A nanobody on a winged helix-turn-helix regulator, one change at a time

What does the surface under this nanobody look like? It is a compact, mostly polar patch that combines helix, loop and strand. The helix is rich in acidic side chains with a basic one among them, the loops add charged and polar groups, and two strand phenylalanines offer a greasy, aromatic area. The target is a winged helix-turn-helix transcriptional regulator from Desulfobulbaceae, a member of a fold family best known for binding DNA. Every structure and every effect on binding described here is a computed estimate, and none has been tested in the laboratory.

Target sequence: MNDHDVENVAALLKTMAHPIRLKILCLLQDREMTVGEIRDEVKTTNANVSQHLSILRNKDIISFRKDANFIFNKIADPRIIDLMATMKTTFCPED

Starting nanobody: QVQLVESGGGLVQPGRSLRLSCAASGYTFSKHSTAWYRQAPGKQRELVASIYSDGSTEYADSVKGRFTISRDNGKNTVYLQMNSLKPEDTAVYYCNVGARGYWGQGTQVTVSS

This is the structural model for those sequences.
């Protein structure tokens, strides 16, 4: 891995390394979700969820699509879906 | 164990009403969002209405003004009141609870002359 790749991966990991952002990504690996749905599952305020979604969107980790009145957040990069699945399998044993 | 059971579907004429129910068990009902989705033959499942833990609601444009989502926390049940039904509303209706992708089995609604 060259120095450019190391810098890019480090920046990605730094963006993901927040408990709320990691929980958001865990939720989105399975399906698209509205802001209200994410807020209810993360148990935080609308403002805090919107701030974390903005951070993830600015790094192209998530995107959204609009469907009528609904705005659905989704993981934009399928490699992130794979990474989340691997982390879950490795560190989060099934009960 | 989380369980969701939809009921209330049926065959109705255009302009009539139906009330769907989603009975939920195995979780703290009032602390999660619940939504109704529908899937018509050959189409992707689409969100119809959501009710959030704070009581706020959102609706698809195609049903706004005709459908009303509500909940009864005492009965662990979410309802979808569907008024002024159209043939375009024909679909299997599913209830869904947020975080873990919990789904019911679906209830068929058919609107036809």
């Amino acid at each position: 891995m060259n120095d450019h790749d190391v810098e890019n991966v480090a920046a990605l990991l730094k963006t993901m390394a927040h408990p709320i952002r990691l929980k958001i990504l865990c939720l989105l690996q399975d399906r698209e979700m509205t802001v209200g749905e994410i807020r209810d599952e993360v148990k935080t305020t609308n403002a805090n969820v919107s701030q974390h979604l903005s951070i993830l969107r600015n790094k192209d980790i998530i995107s959204f699509r609009k469907d009528a009145n609904f705005i659905f957040n989704k993981i934009a990069d399928p490699r992130i879906i794979d990474l989340m699945a691997t982390m879950k399998t490795t560190f989060c044993p099934e009960d | 164990q989380v369980q969701l059971v939809e009921s209330g579907g049926g065959l109705v004429q255009p302009g009539r009403s139906l009330r769907l129910s989603c009975a939920a068990s195995g979780y703290t009902f009032s602390k999660h969002s619940t939504a109704w989705y529908r899937q018509a033959p050959g189409k992707q499942r689409e969100l119809v209405a959501s009710i959030y833990s704070d009581g706020s609601t959102e609706y698809a444009d195609s049903v706004k003004g005709r459908f009303t989502i509500s909940r009864d926390n005492g009965k662990n049940t979410v309802y979808l009141q569907m008024n002024s039904l159209k043939p375009e509303d024909t679909a299997v209706y599913y209830c869904n609870v947020g975080a873990r992708g919990y789904w019911g089995q679906g209830t068929q609604v058919t609107v036809s002359s």

Which residues make up that patch? On the target, the helices supply Gly36, Glu37, Arg39, Asp40 and Glu41, the strands supply Phe70 and Phe72, and the loops supply Arg31, Glu32, Met33, Thr34, Lys43 and Asn69. Nanobody residues are counted straight along the chain shown, not by an antibody numbering scheme. The starting nanobody has no placement on the target that the model trusts, so its contacts cannot be read. It is the first working design, and each candidate is compared with the working design of its moment.

What if Tyr52, in the nanobody's CDR2, becomes glutamine through Y52Q? The candidate scores below the working design, which stays as it is. The mutation swaps an aromatic ring for a smaller polar chain. Neither version has a trusted placement, so no contact explains the drop.

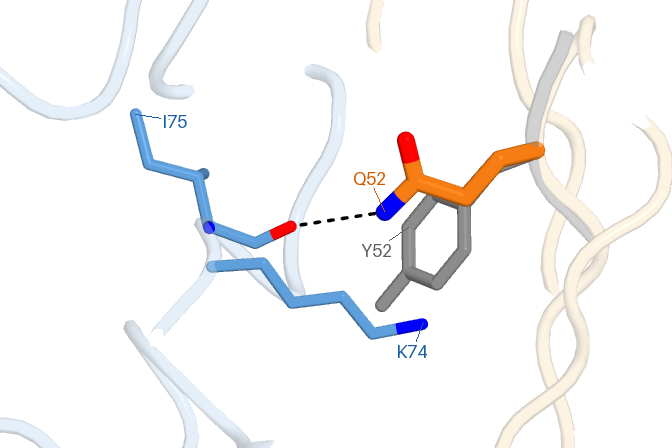
Y52Q near target residues Lys74 and Ile75, with the old side chain gray, the new one orange, the target blue, and the old nanobody laid onto the new pose. These views use one predicted model apiece and draw its polar contacts as dashes; some don't hold up in repeat predictions, and the text doesn't count them.

Does a larger aromatic ring at CDR2 position 59, Y59W, change anything? Hardly: the candidate scores level with the working design and is not carried forward. Tyrosine and tryptophan are both aromatic, which may be why the exchange is so neutral, but there is still no reliable placement to check this against.

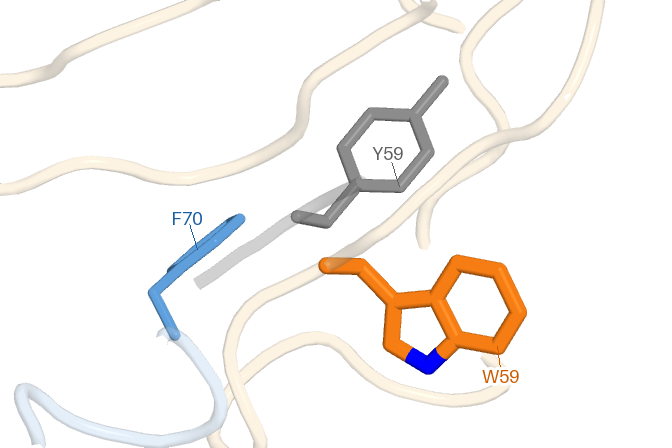
Y59W near target residue Phe70.

What happens when S53Y and E58L in CDR2 are combined with G98V in CDR3? The three mutations together are inferior by the score, and the working design is kept. They add an aromatic ring, remove a negative charge and put a branched side chain where glycine had none. Without a dependable pose, the contacts cannot say which of these matters.

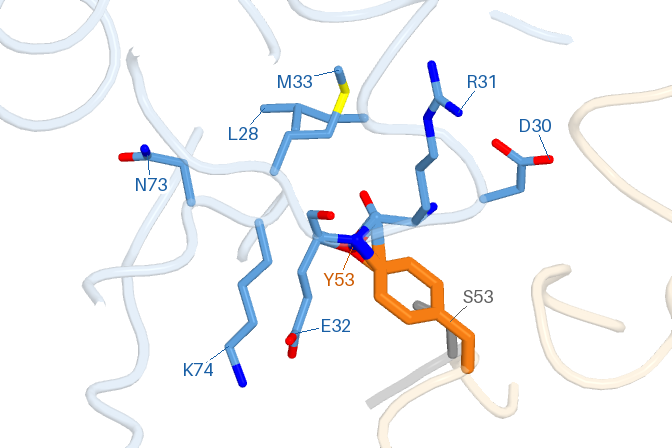
S53Y near target residues Leu28, Asp30, Arg31, Glu32, Met33, Asn73 and Lys74, with the old nanobody laid onto the new pose.

And a different CDR2 set, S53P, D54Y and Y59H? This candidate is less likely to bind, by the model, and is set aside. It brings in a rigid proline, replaces an acidic residue with an aromatic one, and trades tyrosine for histidine. The placement remains uncertain, so the loss belongs to the group and has no visible cause.

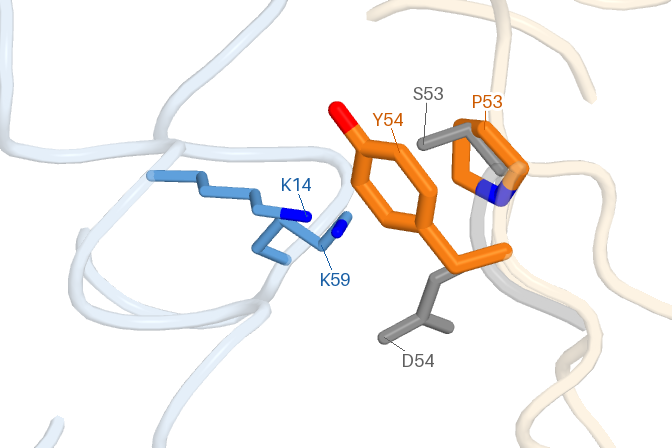
D54Y and S53P near target residues Lys14 and Lys59, with the old nanobody laid onto the new pose.

Can changes spread over all three loops do more: S33G in CDR1, D54L in CDR2 and G98A in CDR3? The combination is expected to reduce affinity, and the working design does not change. Position 54 loses its negative charge here, as it does in the previous candidate, but other mutations come along both times. The model again offers no contacts to judge by.

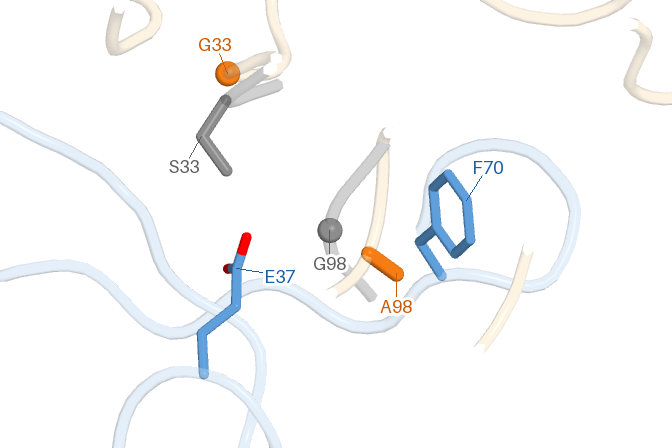
G98A and S33G near target residues Glu37 and Phe70, with the old nanobody laid onto the new pose.

What do T34S in CDR1, S53L in CDR2 and A99V in CDR3 do together? The candidate scores far above the working design and replaces it. Contacts can now be read. Leu53 packs against the target's Asp40 and makes a hydrogen bond to it through its own backbone, Val99 packs against Glu41, and Ser34 has no lasting contact. The larger nonpolar side chains at 53 and 99 may help by covering more surface, but the three mutations arrive together and none can be given the credit.

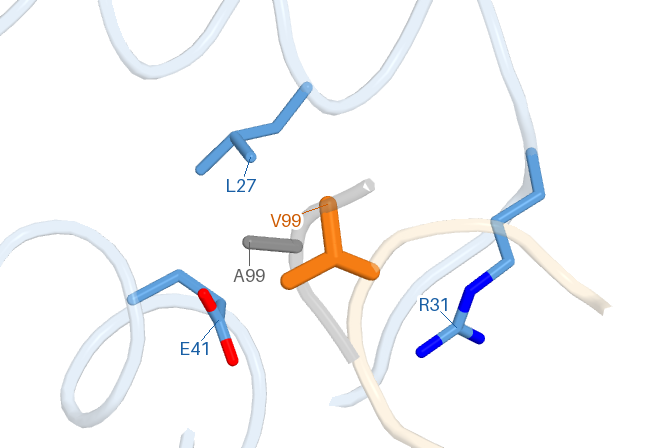
A99V near target residues Leu27, Arg31 and Glu41.

How does the new working design respond to a negative charge in CDR1, S33D? Very badly: the modelled interaction gets much weaker, and the mutation is not kept. Ser33 rests against the target's Asp40. With aspartate there, the trusted placement disappears. The likely reason is repulsion, since the mutation sets one acidic side chain beside another.

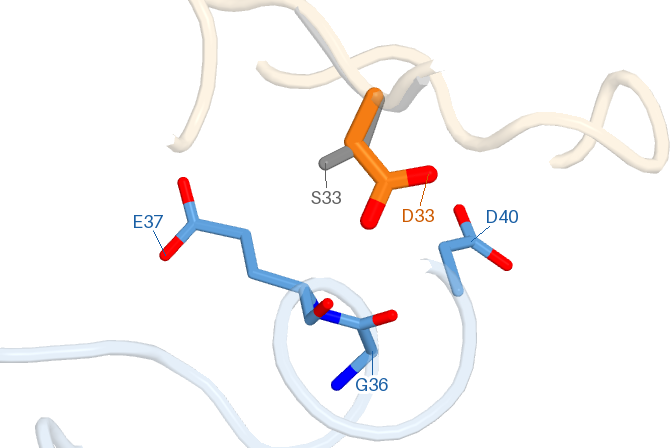
S33D near target residues Gly36, Glu37 and Asp40, with the variant laid onto the earlier design's pose.

Is an acidic residue any better tolerated at CDR2 position 52, in Y52D? No, this candidate scores far below the working design, which stands. Tyr52 has a hydrogen bond to the target's Thr34 and packs on Gly36, Glu37 and Asp40. Aspartate leaves no reliable pose. It gives up the broad aromatic surface and adds a negative charge near two acidic residues, which plausibly accounts for the fall.

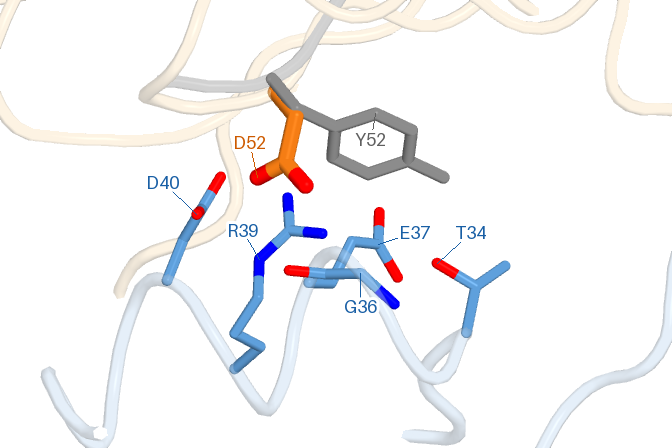
Y52D near target residues Thr34, Gly36, Glu37, Arg39 and Asp40, with the variant laid onto the earlier design's pose.

What follows from K31N in CDR1 together with L53G and Y59H in CDR2? The set is inferior by the score and goes no further. Asn31 loses the backbone hydrogen bond that Lys31 makes to the target's Lys43. Gly53 keeps the backbone bond to Asp40 but not the packing, while His59 keeps the backbone bond to Asn69 that Tyr59 has. Nearby, His32 lets go of Glu41 and Ser33 no longer packs on Asp40. Asp54 of the nanobody does gain a salt bridge with Arg39, yet this apparently does not make up for the losses. The three mutations cannot be separated.

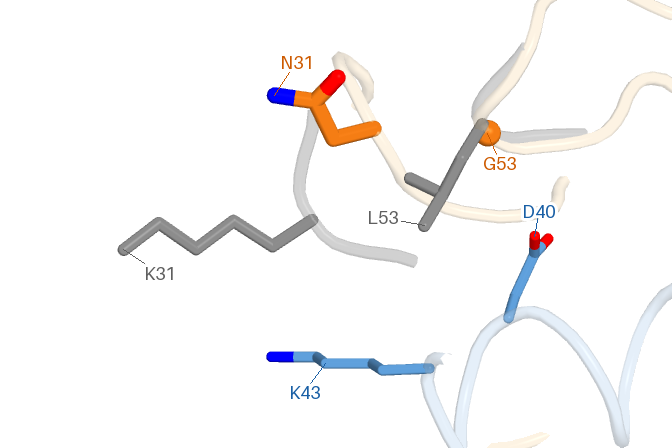
L53G and K31N near target residues Asp40 and Lys43.

What does the acidic side chain at CDR2 position 54 contribute, if D54A removes it? A great deal, by the model: the candidate is far less likely to bind, and the working design keeps Asp54. That residue only grazes the target's Arg39, but with alanine the confident placement is gone. Losing a negative charge that faces a positive one is a reasonable explanation, although so light a contact does not fully account for so large a drop.

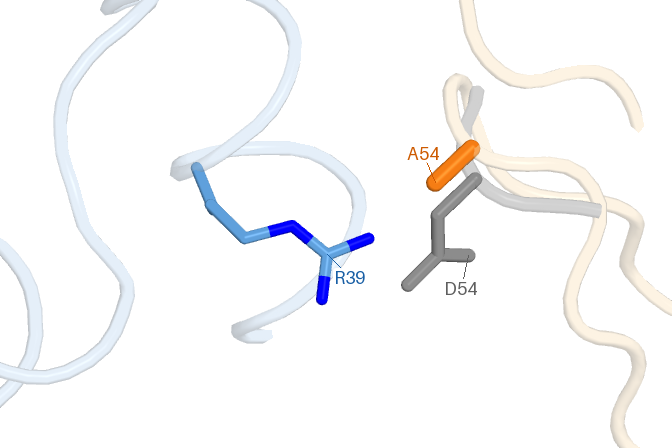
D54A near target residue Arg39, with the variant laid onto the earlier design's pose.

Does it matter which nonpolar side chain sits at position 53, as L53V asks? Apparently not, because the two score about the same, and the working design keeps its leucine. Val53 has the same backbone hydrogen bond to the target's Asp40 and the same packing against it. Both side chains are nonpolar and similar in size, which probably explains the tie.

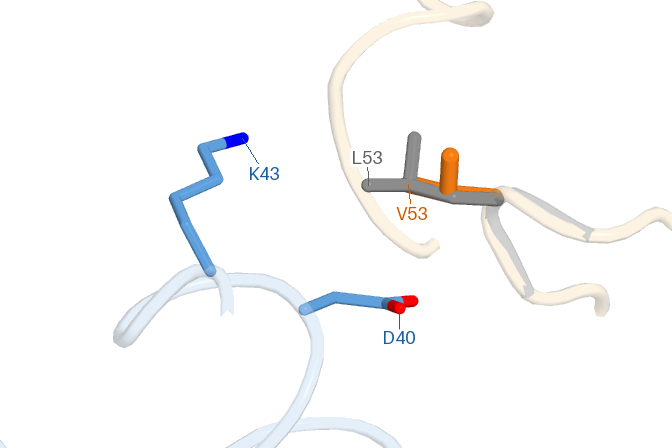
L53V near target residues Asp40 and Lys43.

How does the interface take L53P and D54S in CDR2 along with N96R in CDR3? The predicted affinity falls sharply, and none of the three is adopted. Leu53 holds Asp40, Asp54 touches Arg39 lightly, and Asn96 lightly meets Arg31. After the change, no placement can be trusted. Arg96 would bring a positive charge close to the target's own Arg31, a possible cost, but the contributions of the three are not isolated.

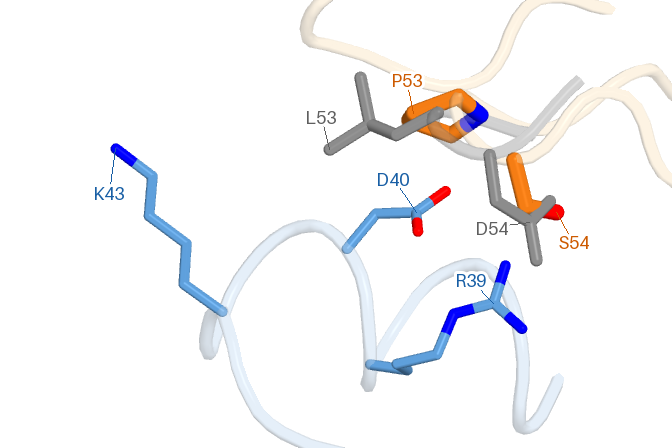
L53P and D54S near target residues Arg39, Asp40 and Lys43.

What if F29V in CDR1 is paired with V99A in CDR3, which puts back the alanine of the starting nanobody? The pair is superior by the score and becomes the working design. Position 29 has no steady contact before or after, and Ala99 packs on the target's Glu41 just as Val99 does. Elsewhere, the nanobody's Glu46 no longer lies close to the target's Asp67. Relief from that repulsion between like charges may help, but the gain cannot be assigned to either mutation.

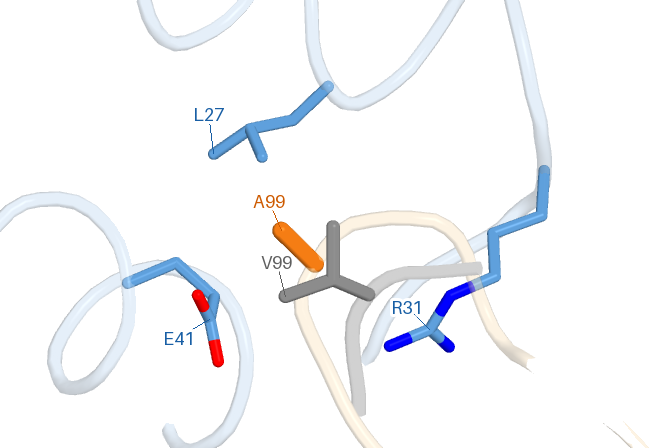
V99A near target residues Leu27, Arg31 and Glu41.

And H32Y in CDR1 with G101N in CDR3? This candidate scores far below the working design, which remains in place. His32 has a hydrogen bond to the target's Glu41 and packs on it. In the new model the nanobody sits differently: Tyr32 has only a faint contact with Asp60, and Asn101 packs on Asn8 and Ala11. Histidine can carry a positive charge that suits Glu41 and tyrosine cannot, which may contribute, though the two mutations are not told apart.

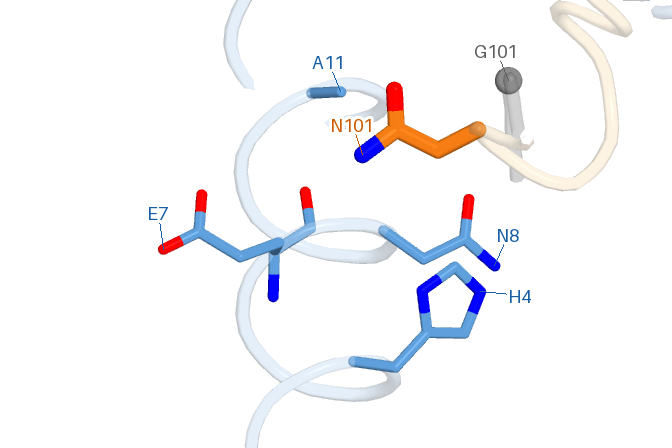
G101N near target residues His4, Glu7, Asn8 and Ala11, with the old nanobody laid onto the new pose.

What does a long, positively charged side chain do at CDR3 position 101, in G101K? It is expected to enhance affinity, and the candidate becomes the working design. Lys101 itself touches the target's Arg31 no more firmly than Gly101 does, and attraction between two positive charges cannot be the reason. The visible differences are next door: Ala99 moves its packing from Glu41 to Met33 and Glu37, and Arg100 now also packs on Phe72. The benefit may therefore be indirect, through the neighbouring residues.

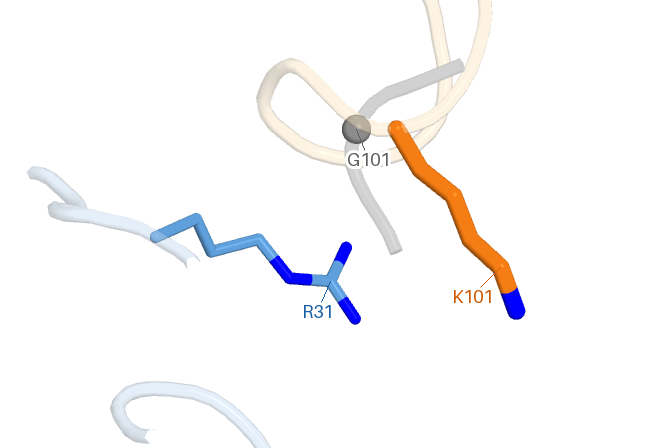
G101K near target residue Arg31.

Can S33T in CDR1, Y59N in CDR2 and R100Y in CDR3 improve on that? The modelled interaction becomes far weaker, so the working design is retained. Thr33 packs on Glu37 and has a hydrogen bond to Asp40, and Asn59 keeps the backbone bond to Asn69. Nanobody residue Glu58 also gains packing on Phe70. Against this, Arg100 gives up its side-chain hydrogen bond to the backbone of the target's Glu32 and its packing on Glu32 and Phe72, while Tyr100 packs on Arg31 instead. Ala99 also loses Glu37. The loss of arginine's positive charge beside Glu32 is a plausible part of the cost, but the mutations come as a set.

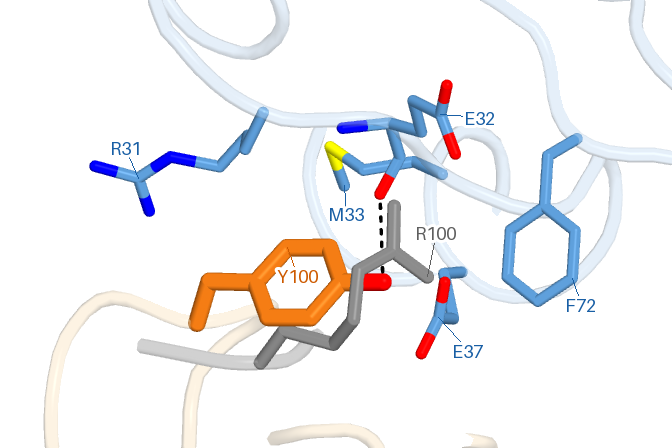
R100Y near target residues Arg31, Glu32, Met33, Glu37 and Phe72.

Would a positive charge at position 53 suit the acidic Asp40, as in L53K? The candidate scores below the working design, and Leu53 stays. Lys53 keeps the backbone bond and the packing, and its side chain adds a hydrogen bond to the backbone of Asp40. Meanwhile Lys31 loses its backbone bond to Lys43, Ser33 its packing on Asp40, and the framework residue Ala60 its packing on Phe70. The new bond seems not to repay those losses.

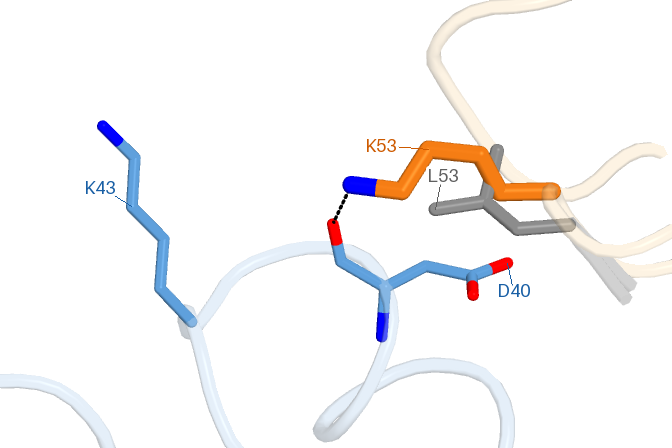
L53K near target residues Asp40 and Lys43.

What becomes of the interface with L53P in CDR2 and R100I in CDR3? The pair is far less likely to bind, by the model, and is not carried forward. Leu53's hold on Asp40 and Arg100's contacts with Glu32 and Phe72 both vanish along with the trusted placement. Isoleucine is uncharged and cannot form arginine's side-chain hydrogen bond, which may be part of the reason, but the share due to proline is unknown.

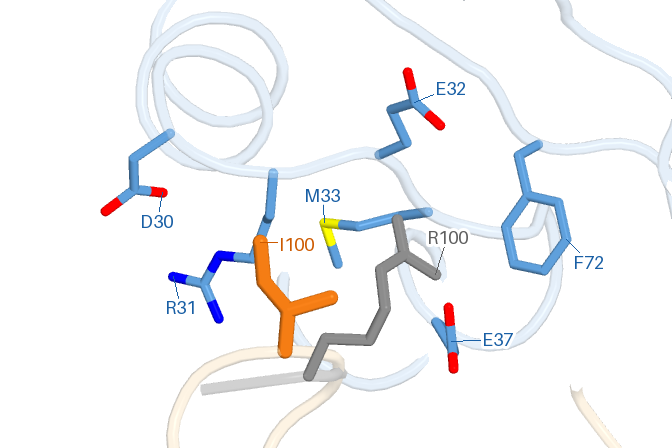
R100I near target residues Asp30, Arg31, Glu32, Met33, Glu37 and Phe72, with the variant laid onto the earlier design's pose.

Which design comes out best overall? It is the one that G101K completes, and it scores far above the starting nanobody. It differs from that start by F29V, T34S, S53L and G101K, with position 99 back to alanine. The model is moderately confident in its interface.

Best design: QVQLVESGGGLVQPGRSLRLSCAASGYTVSKHSSAWYRQAPGKQRELVASIYLDGSTEYADSVKGRFTISRDNGKNTVYLQMNSLKPEDTAVYYCNVGARKYWGQGTQVTVSS

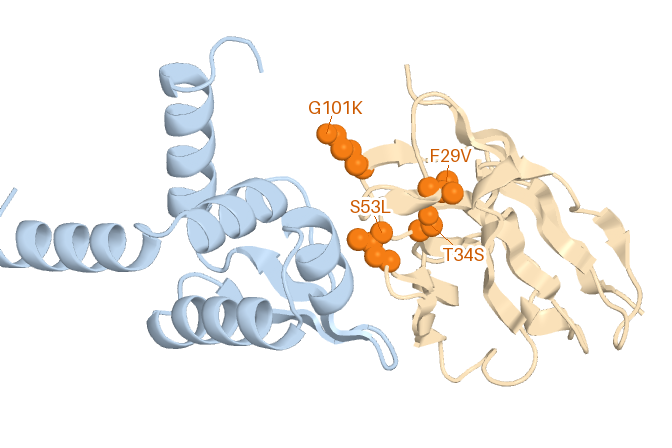
The whole final complex, with the target pale blue, the nanobody pale orange, and the side chains that differ from the start shown as orange spheres.

So what does this target want from a binder? The predictions favor an aromatic Tyr52 over the Thr34, Gly36, Glu37 and Asp40 area, since both glutamine and aspartate score lower. Position 53 favors a medium-sized nonpolar side chain: leucine and valine are equivalent, lysine is worse, and glycine and proline appear only in losing combinations. Asp54 is worth keeping near Arg39, because alanine alone is very costly. Ser33 is best left small and uncharged beside Asp40. Aspartate fails there on its own, while the cases against glycine and threonine are clouded by other mutations.

In CDR3, the predictions favor the positively charged Arg100 against Glu32 and Phe72, though both replacements are tried only in company. Position 99 works with a small nonpolar residue, alanine or valine, and Lys101 is preferred to glycine for reasons the contacts only hint at. His32 looks useful against Glu41, with the same caution about a paired mutation. Position 59 is more forgiving in its contacts, because its backbone bond to Asn69 survives a change to histidine or asparagine. Leu47 and Ala60, in the framework, cover the phenylalanines and are never varied.

What is best avoided? Above all, new negative charge facing Glu37, Asp40 and Glu41. The predictions also speak against losing the aromatic ring at 52 or the acidic group at 54, and, less certainly, against proline at 53.